# A nanobody against peptidyl-prolyl cis-trans isomerase C

The target is peptidyl-prolyl cis-trans isomerase C from Planctomycetota, possibly a single domain of it: MLRIQARHIQVSTPELANEVMTQWQQGASFDQLAQTYSECPTARQGGSLGEFGPGHMAPELEPVFIEGDIGSVYGPVATAHGYHLVEVTGRKDYP

The starting binder is a nanobody of 125 residues: QVQLQESGGGLVQPGGSLRLSCAASGFISKIGFGSWVRQAPGEGREWVSYIASFVPLIYYADSVKGRFTIARDNVKNTLYLLMDSLKSDDTAVYYCARAFLIPVSGKTNYQEIVWGQGTQVTVSS

The site has two neighboring parts. One is a largely helical stretch of the target, where nonpolar P59, P63, V64 and I66 lie among the acidic E60, E62 and E67. The other is the target segment from S72 to V77, flanked by M21, W24 and Q25 of another helix. All three binding loops (CDRs) of the nanobody meet the first part, and CDR3 also runs along the second. Residues are numbered sequentially along each chain, not by an antibody scheme.

Every structure and every effect on binding described here is computed, not measured.

## Aromatic residues around the acidic helix

Against the starting design, Y59Q is predicted to lose heavily on binding. In CDR2, the binder's Y59 rests on target G55, where the lack of a side chain lets a flat ring approach the backbone. Glutamine may be a poor replacement for that surface, but the variant cannot be placed reliably, so its contacts are unknown.

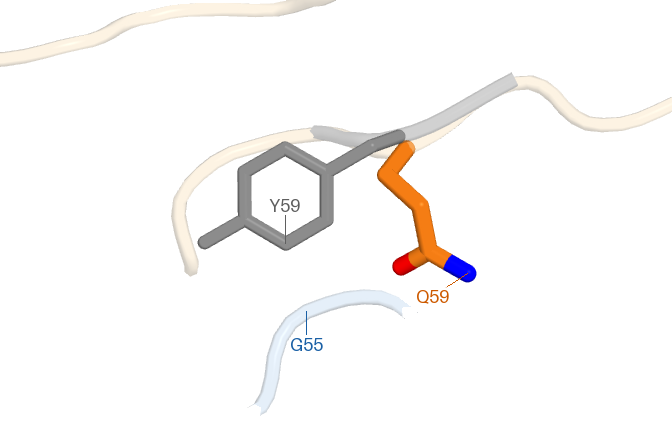
Y59Q beside target G55, with the variant laid onto the earlier design's pose; in close-ups the old side chain is gray, the new one orange and the target's residues blue. Only one of the repeated predictions is pictured each time, with dashes for its possible hydrogen bonds; the discussion ignores those that don't recur across predictions.

The F33V variant has lower predicted affinity than the start. In CDR1, the binder's F33 spans target E62, P63, I66 and E67, about two turns of helix. Valine is also nonpolar but probably too short to cover that span, although the modelled arrangement is too uncertain to confirm this.

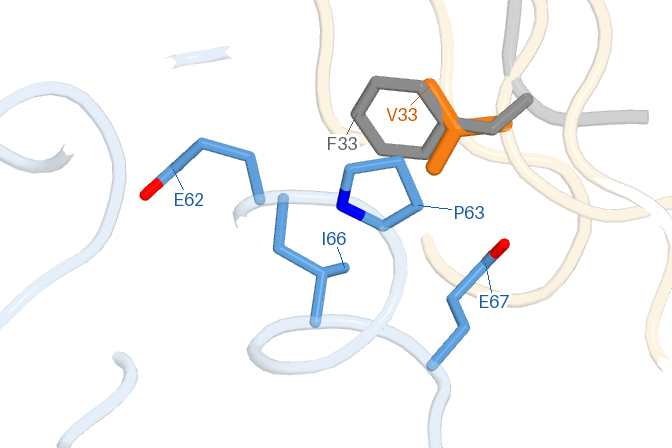
F33V beside target E62, P63, I66 and E67.

## CDR3 between the helix and target Y74

The binder is altered by Q111V, and its modelled grip tightens. Glutamine forms a hydrogen bond to the backbone of target E60 and touches P63 and V77, whereas valine lies against target Y74 and V77. A compact nonpolar group appears to suit this patch well enough to outweigh the loss of that bond and of another, from binder N109 to target S72. Q111V is carried forward.

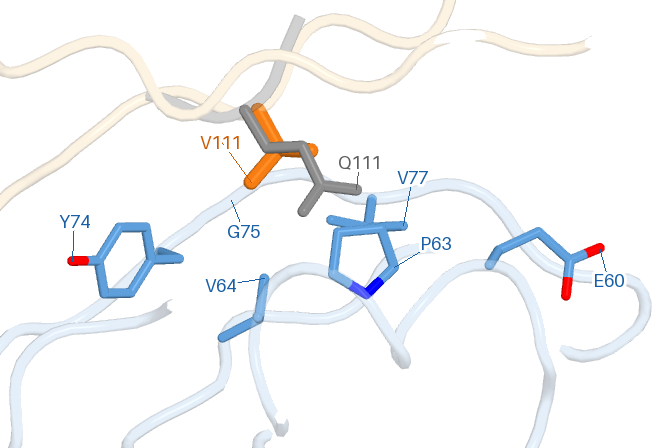
Q111V among target E60, P63, V64, Y74 and V77.

With L101N, predicted affinity falls far below that of the best design so far. The binder's leucine bridges target P63, V64, E67 and Y74, and asparagine keeps only the Y74 contact. Although the two side chains have similar outlines, the polar amide is presumably ill suited to burial between helix and loop.

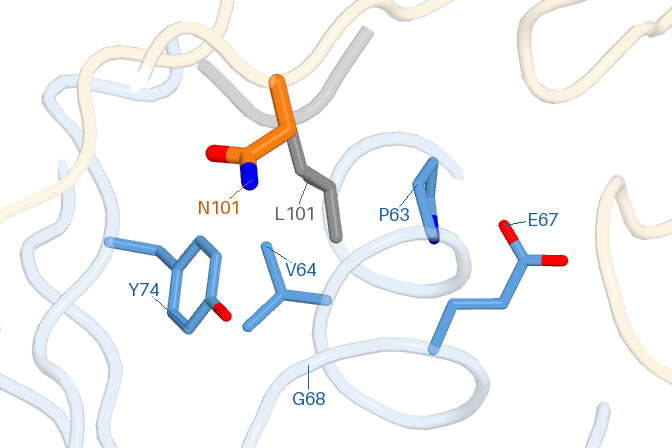
L101N among target P63, V64, E67, G68 and Y74.

A99Y probably makes a worse binder, by prediction. Alanine and tyrosine both touch target P63, so the large ring finds no new partner, while binder L101 loses its own contact with that proline. The added bulk seems to disturb a neighbor's packing.

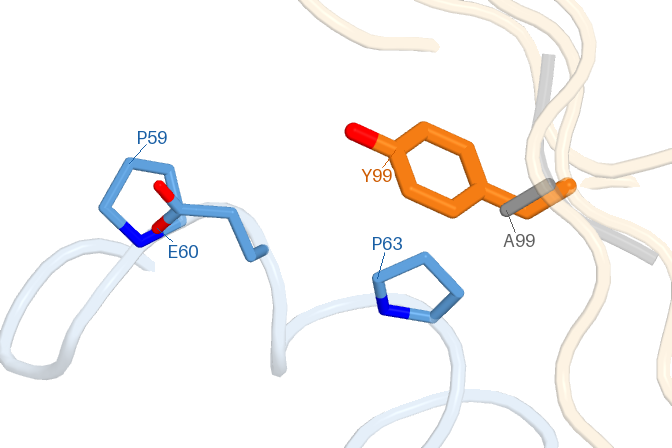
A99Y near target P59, E60 and P63.

Against the best design so far, V111M is expected to lose on binding. Methionine keeps target V77 but exchanges Y74 for P63, much as the original glutamine lay, and the hydrogen bond from binder N109 to target S72 returns. Nonpolar character alone is apparently insufficient, and valine's short, branched shape may matter too.

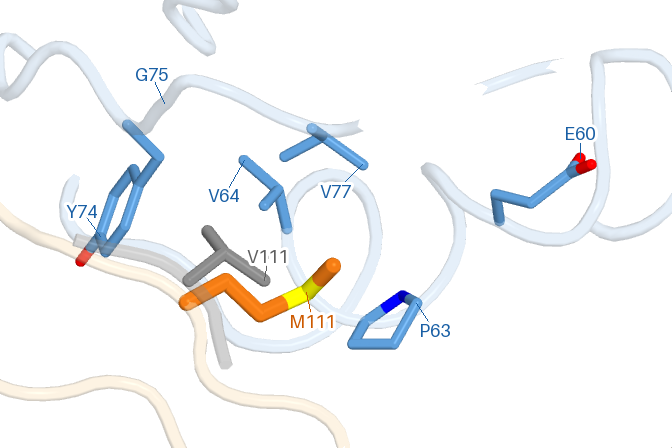
V111M among target E60, P63, V64, Y74 and V77.

The V111S variant shows a large decrease in computed affinity. Serine still touches target Y74 but no longer reaches V77. Binder L101 also parts from target P63, and binder N109 loses a backbone hydrogen bond to target G75. A small polar group probably underfills the patch and leaves the surrounding loop less well seated, so valine stays.

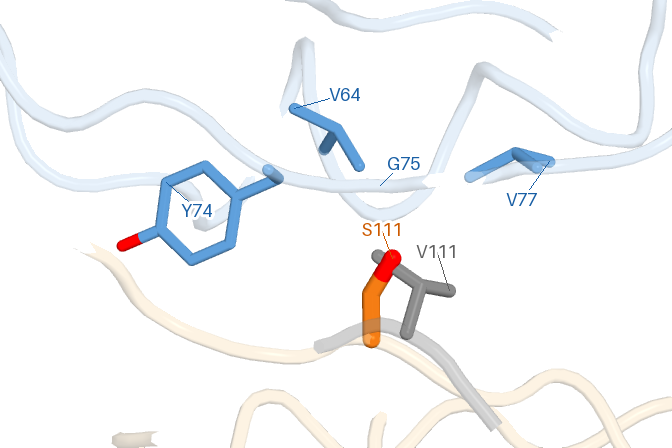
V111S among target V64, Y74, G75 and V77.

## CDR2 facing target E62, I66 and E67

When the binder is altered by A52M, its predicted grip loosens greatly. Alanine sits against target E67, and methionine reaches I66 as well. Elsewhere a salt bridge forms between binder R45 and target E60, but binder Y50 leaves target I66 and binder Y59 leaves target G55. The new contacts seem not to repay the disturbance of the two tyrosines.

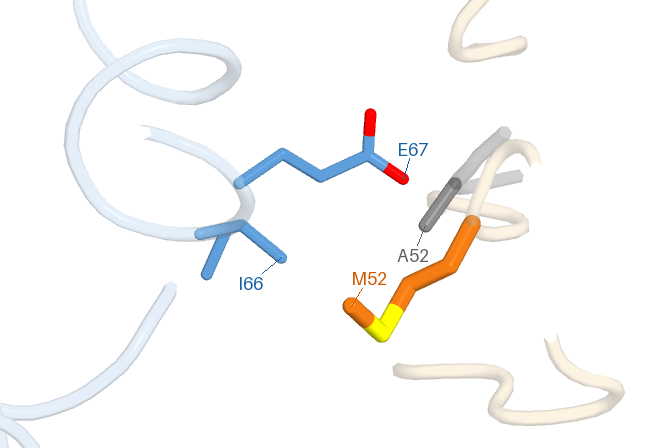
A52M beside target I66 and E67.

With A52Y, predicted affinity for the target worsens sharply. Tyrosine trades alanine's contact with target E67 for packing on I66 and a hydrogen bond to E62. Meanwhile binder Y50 loses its bond to that glutamate, and binder F33 loses target I66 and E67. Both replacements suggest that alanine serves by leaving room for its aromatic neighbors.

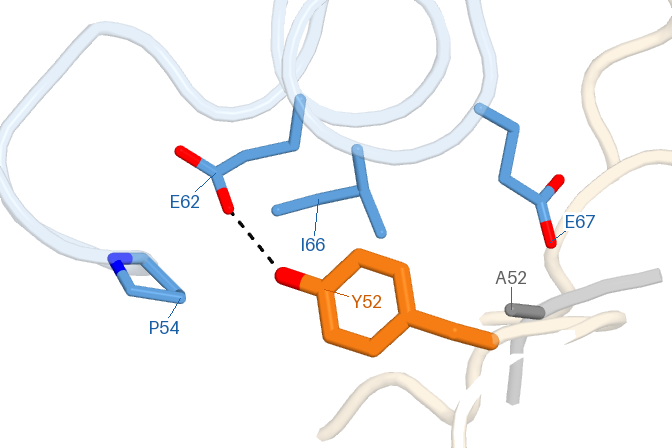
A52Y among target P54, E62, I66 and E67.

Y50I is predicted to give a much worse binder. In the best design so far, this tyrosine donates a hydrogen bond to target E62 and lies against both E62 and I66. Isoleucine has neither the hydroxyl nor the ring, which may explain the loss, though no dependable binding geometry emerges for the variant.

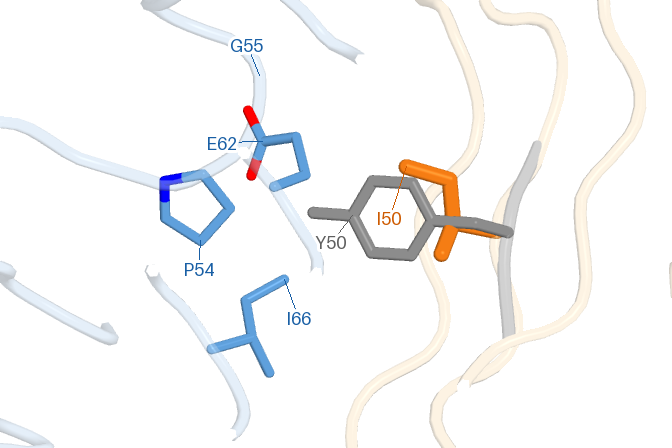
Y50I laid onto the earlier design's pose, with target P54, G55, E62 and I66.

Against the best design so far, Y50N loses on computed binding, though less severely. Asparagine only grazes target E62, and both the hydrogen bond and the contact with target I66 are gone. A polar group is apparently not enough without the reach and packing surface that tyrosine supplies.

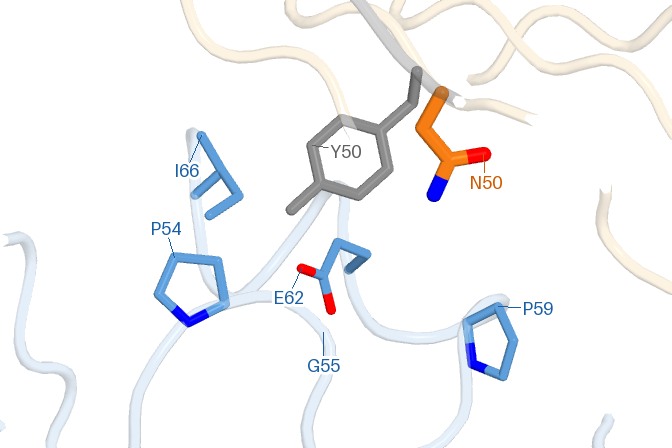
Y50N among target P54, G55, P59, E62 and I66.

## CDR3 along the target's V73 to G75 loop

The N109H variant has higher predicted affinity and becomes the best design so far. Like asparagine, histidine rests on target Y74 while its backbone pairs with the backbone of target V73 and G75. The differences lie farther away: binder V37, W47 and Y59 gain contacts with target P59, G55 and L2, respectively, while binder L57 loses target I66 and binder Y59 loses target G55. The local contacts do not explain the gain.

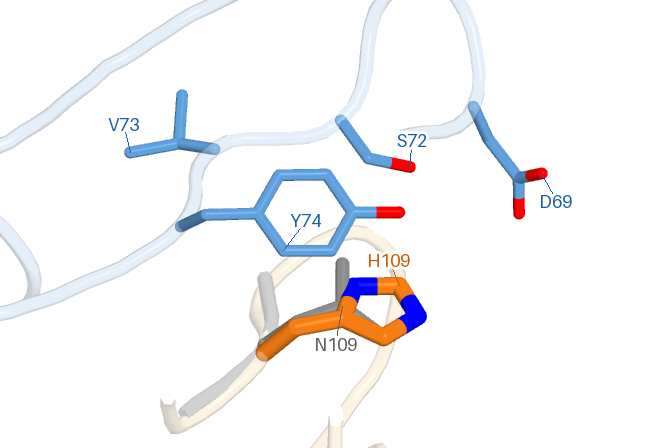
N109H beside target D69, S72, V73 and Y74.

The binder is next altered by T108S/H109G, and its modelled grip tightens. Serine keeps threonine's contacts with target M21 and Q25, gives up W24 and adds a hydrogen bond to Q25. Glycine gives up the packing on target Y74 but preserves both backbone bonds.

Elsewhere, the backbone of binder K107 gains a hydrogen bond to target W24, and binder L57 and Y59 regain target I66 and G55. Binder V37, W47 and A52 lose target P59, G55 and E67, respectively. The smaller residues may let the loop settle more easily, but neither substitution can be credited alone. Both are carried forward with Q111V.

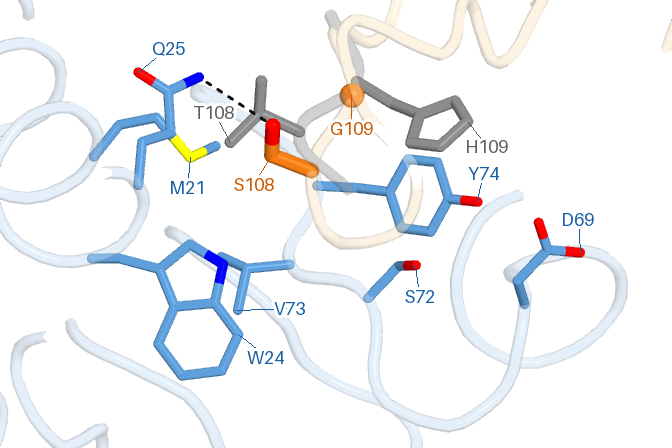
T108S/H109G with target M21, W24, Q25, S72, V73 and Y74.

## The nonpolar patch around target P63

With L101H, predicted affinity worsens greatly. Histidine keeps target P63 and Y74 and adds a hydrogen bond to the P63 backbone, but loses leucine's contacts with target V64 and E67. Binder A52 regains target E67. As with asparagine, a polar side chain seems unable to replace leucine's broad nonpolar packing, even when it finds a bonding partner.

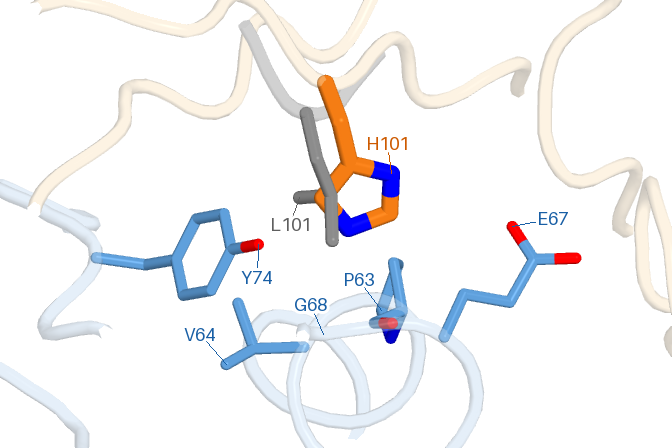
L101H among target P63, V64, E67, G68 and Y74.

V111Q, which restores the starting residue, is expected to make a worse binder. Glutamine recovers its hydrogen bond to the backbone of target E60 and touches P63 in place of Y74, still keeping V77. Binder L101 loses target P63. The preference for valine thus persists after the nearby loop has changed.

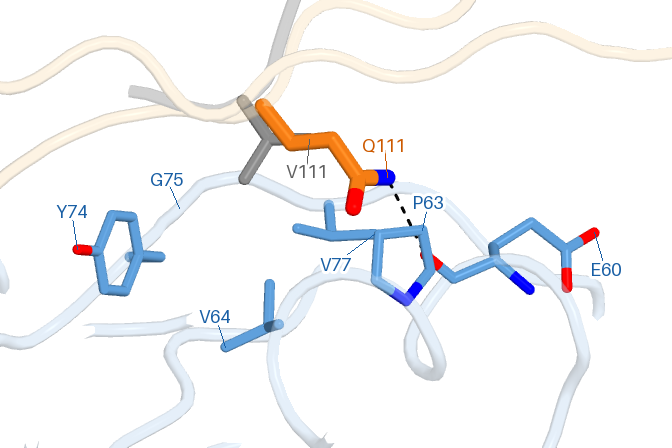
V111Q among target E60, P63, V64, Y74 and V77.

## CDR3 near target S72 and W24

Against the best design so far, G109D is predicted to lose by a wide margin. Aspartate retains the backbone pairing, touches target Y74 and forms a hydrogen bond to target S72, but it also brings a negative charge close to target D69. Repulsion between the carboxylates plausibly outweighs the added contacts.

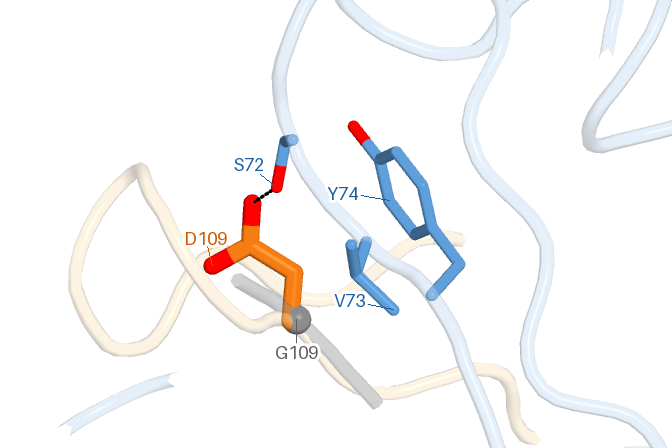
G109D beside target S72, V73 and Y74.

The G109V variant has decreased computed affinity. Valine keeps the backbone pairing and adds contact with target Y74, while binder A52, K107 and Y110 gain target E67, S72 and P76, respectively. However, the hydrogen bond from the binder's K107 backbone to target W24 disappears. Size alone is an unlikely cause, since histidine outranks asparagine here, but valine's branching next to the backbone may constrain the loop.

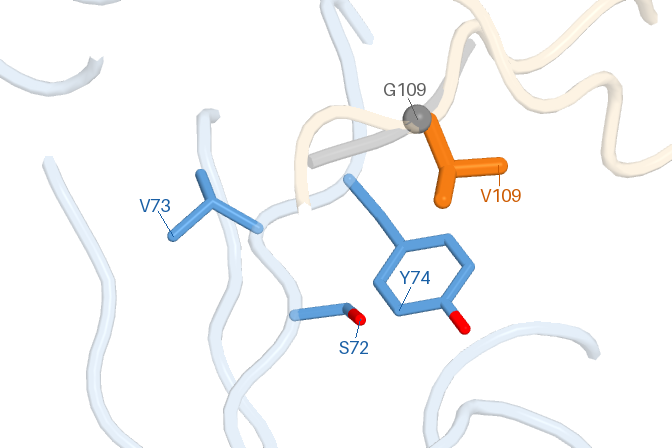
G109V beside target S72, V73 and Y74.

Altering the binder by K107N leaves its predicted grip about as it was. Lysine's packing against target W24 is lost, but the backbone hydrogen bonds to target W24 and V73 remain, which suggests that this position works mainly through its main chain. The substitution is not carried forward.

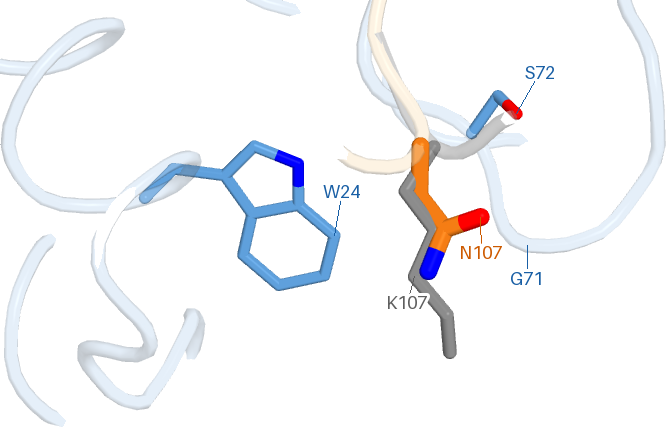
K107N near target W24, G71 and S72.

## The interface as a whole

The best design overall carries T108S/N109G/Q111V relative to the start, and is predicted to bind far better than the starting nanobody: QVQLQESGGGLVQPGGSLRLSCAASGFISKIGFGSWVRQAPGEGREWVSYIASFVPLIYYADSVKGRFTIARDNVKNTLYLLMDSLKSDDTAVYYCARAFLIPVSGKSGYVEIVWGQGTQVTVSS

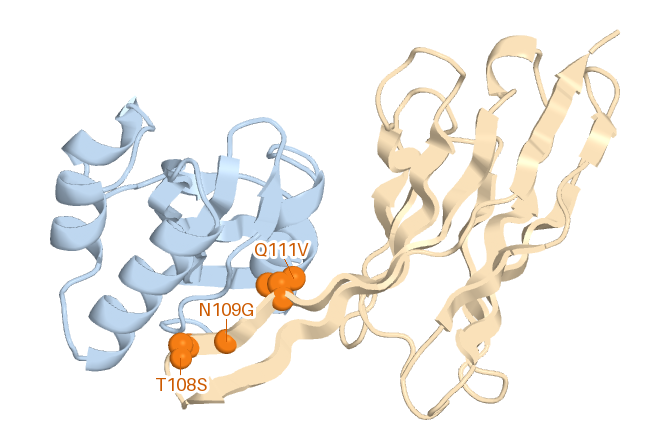
The whole final complex, with the target pale blue, the binder pale orange and the side chains that differ from the start as orange spheres.

At and beside the target's acidic helix, the predictions favor aromatic side chains on the binder: F33 across the helix face, Y50 bonded to target E62, and Y59 on target G55. They favor alanine at binder positions 52 and 99, where larger residues cost their neighbors contacts. Binder W47 and S53 also meet this helix, but no variant tests them.

Between the helix and target Y74 and V77, the predictions favor nonpolar side chains of the appropriate shape, with leucine at binder position 101 and valine at 111. Along the target's loop they favor backbone pairing through binder positions 107 and 109, with serine at 108 and glycine at 109 the best combination tried. Position 107 accepts either lysine or asparagine.

The predictions argue against removing the aromatic rings, adding bulk at binder position 52 or 99, placing polar groups at 101 or 111, and setting a negative charge near target D69. Several variants gain a hydrogen bond or a salt bridge and still lose predicted affinity, so each new contact has to be weighed against the packing it displaces and the charges it brings together.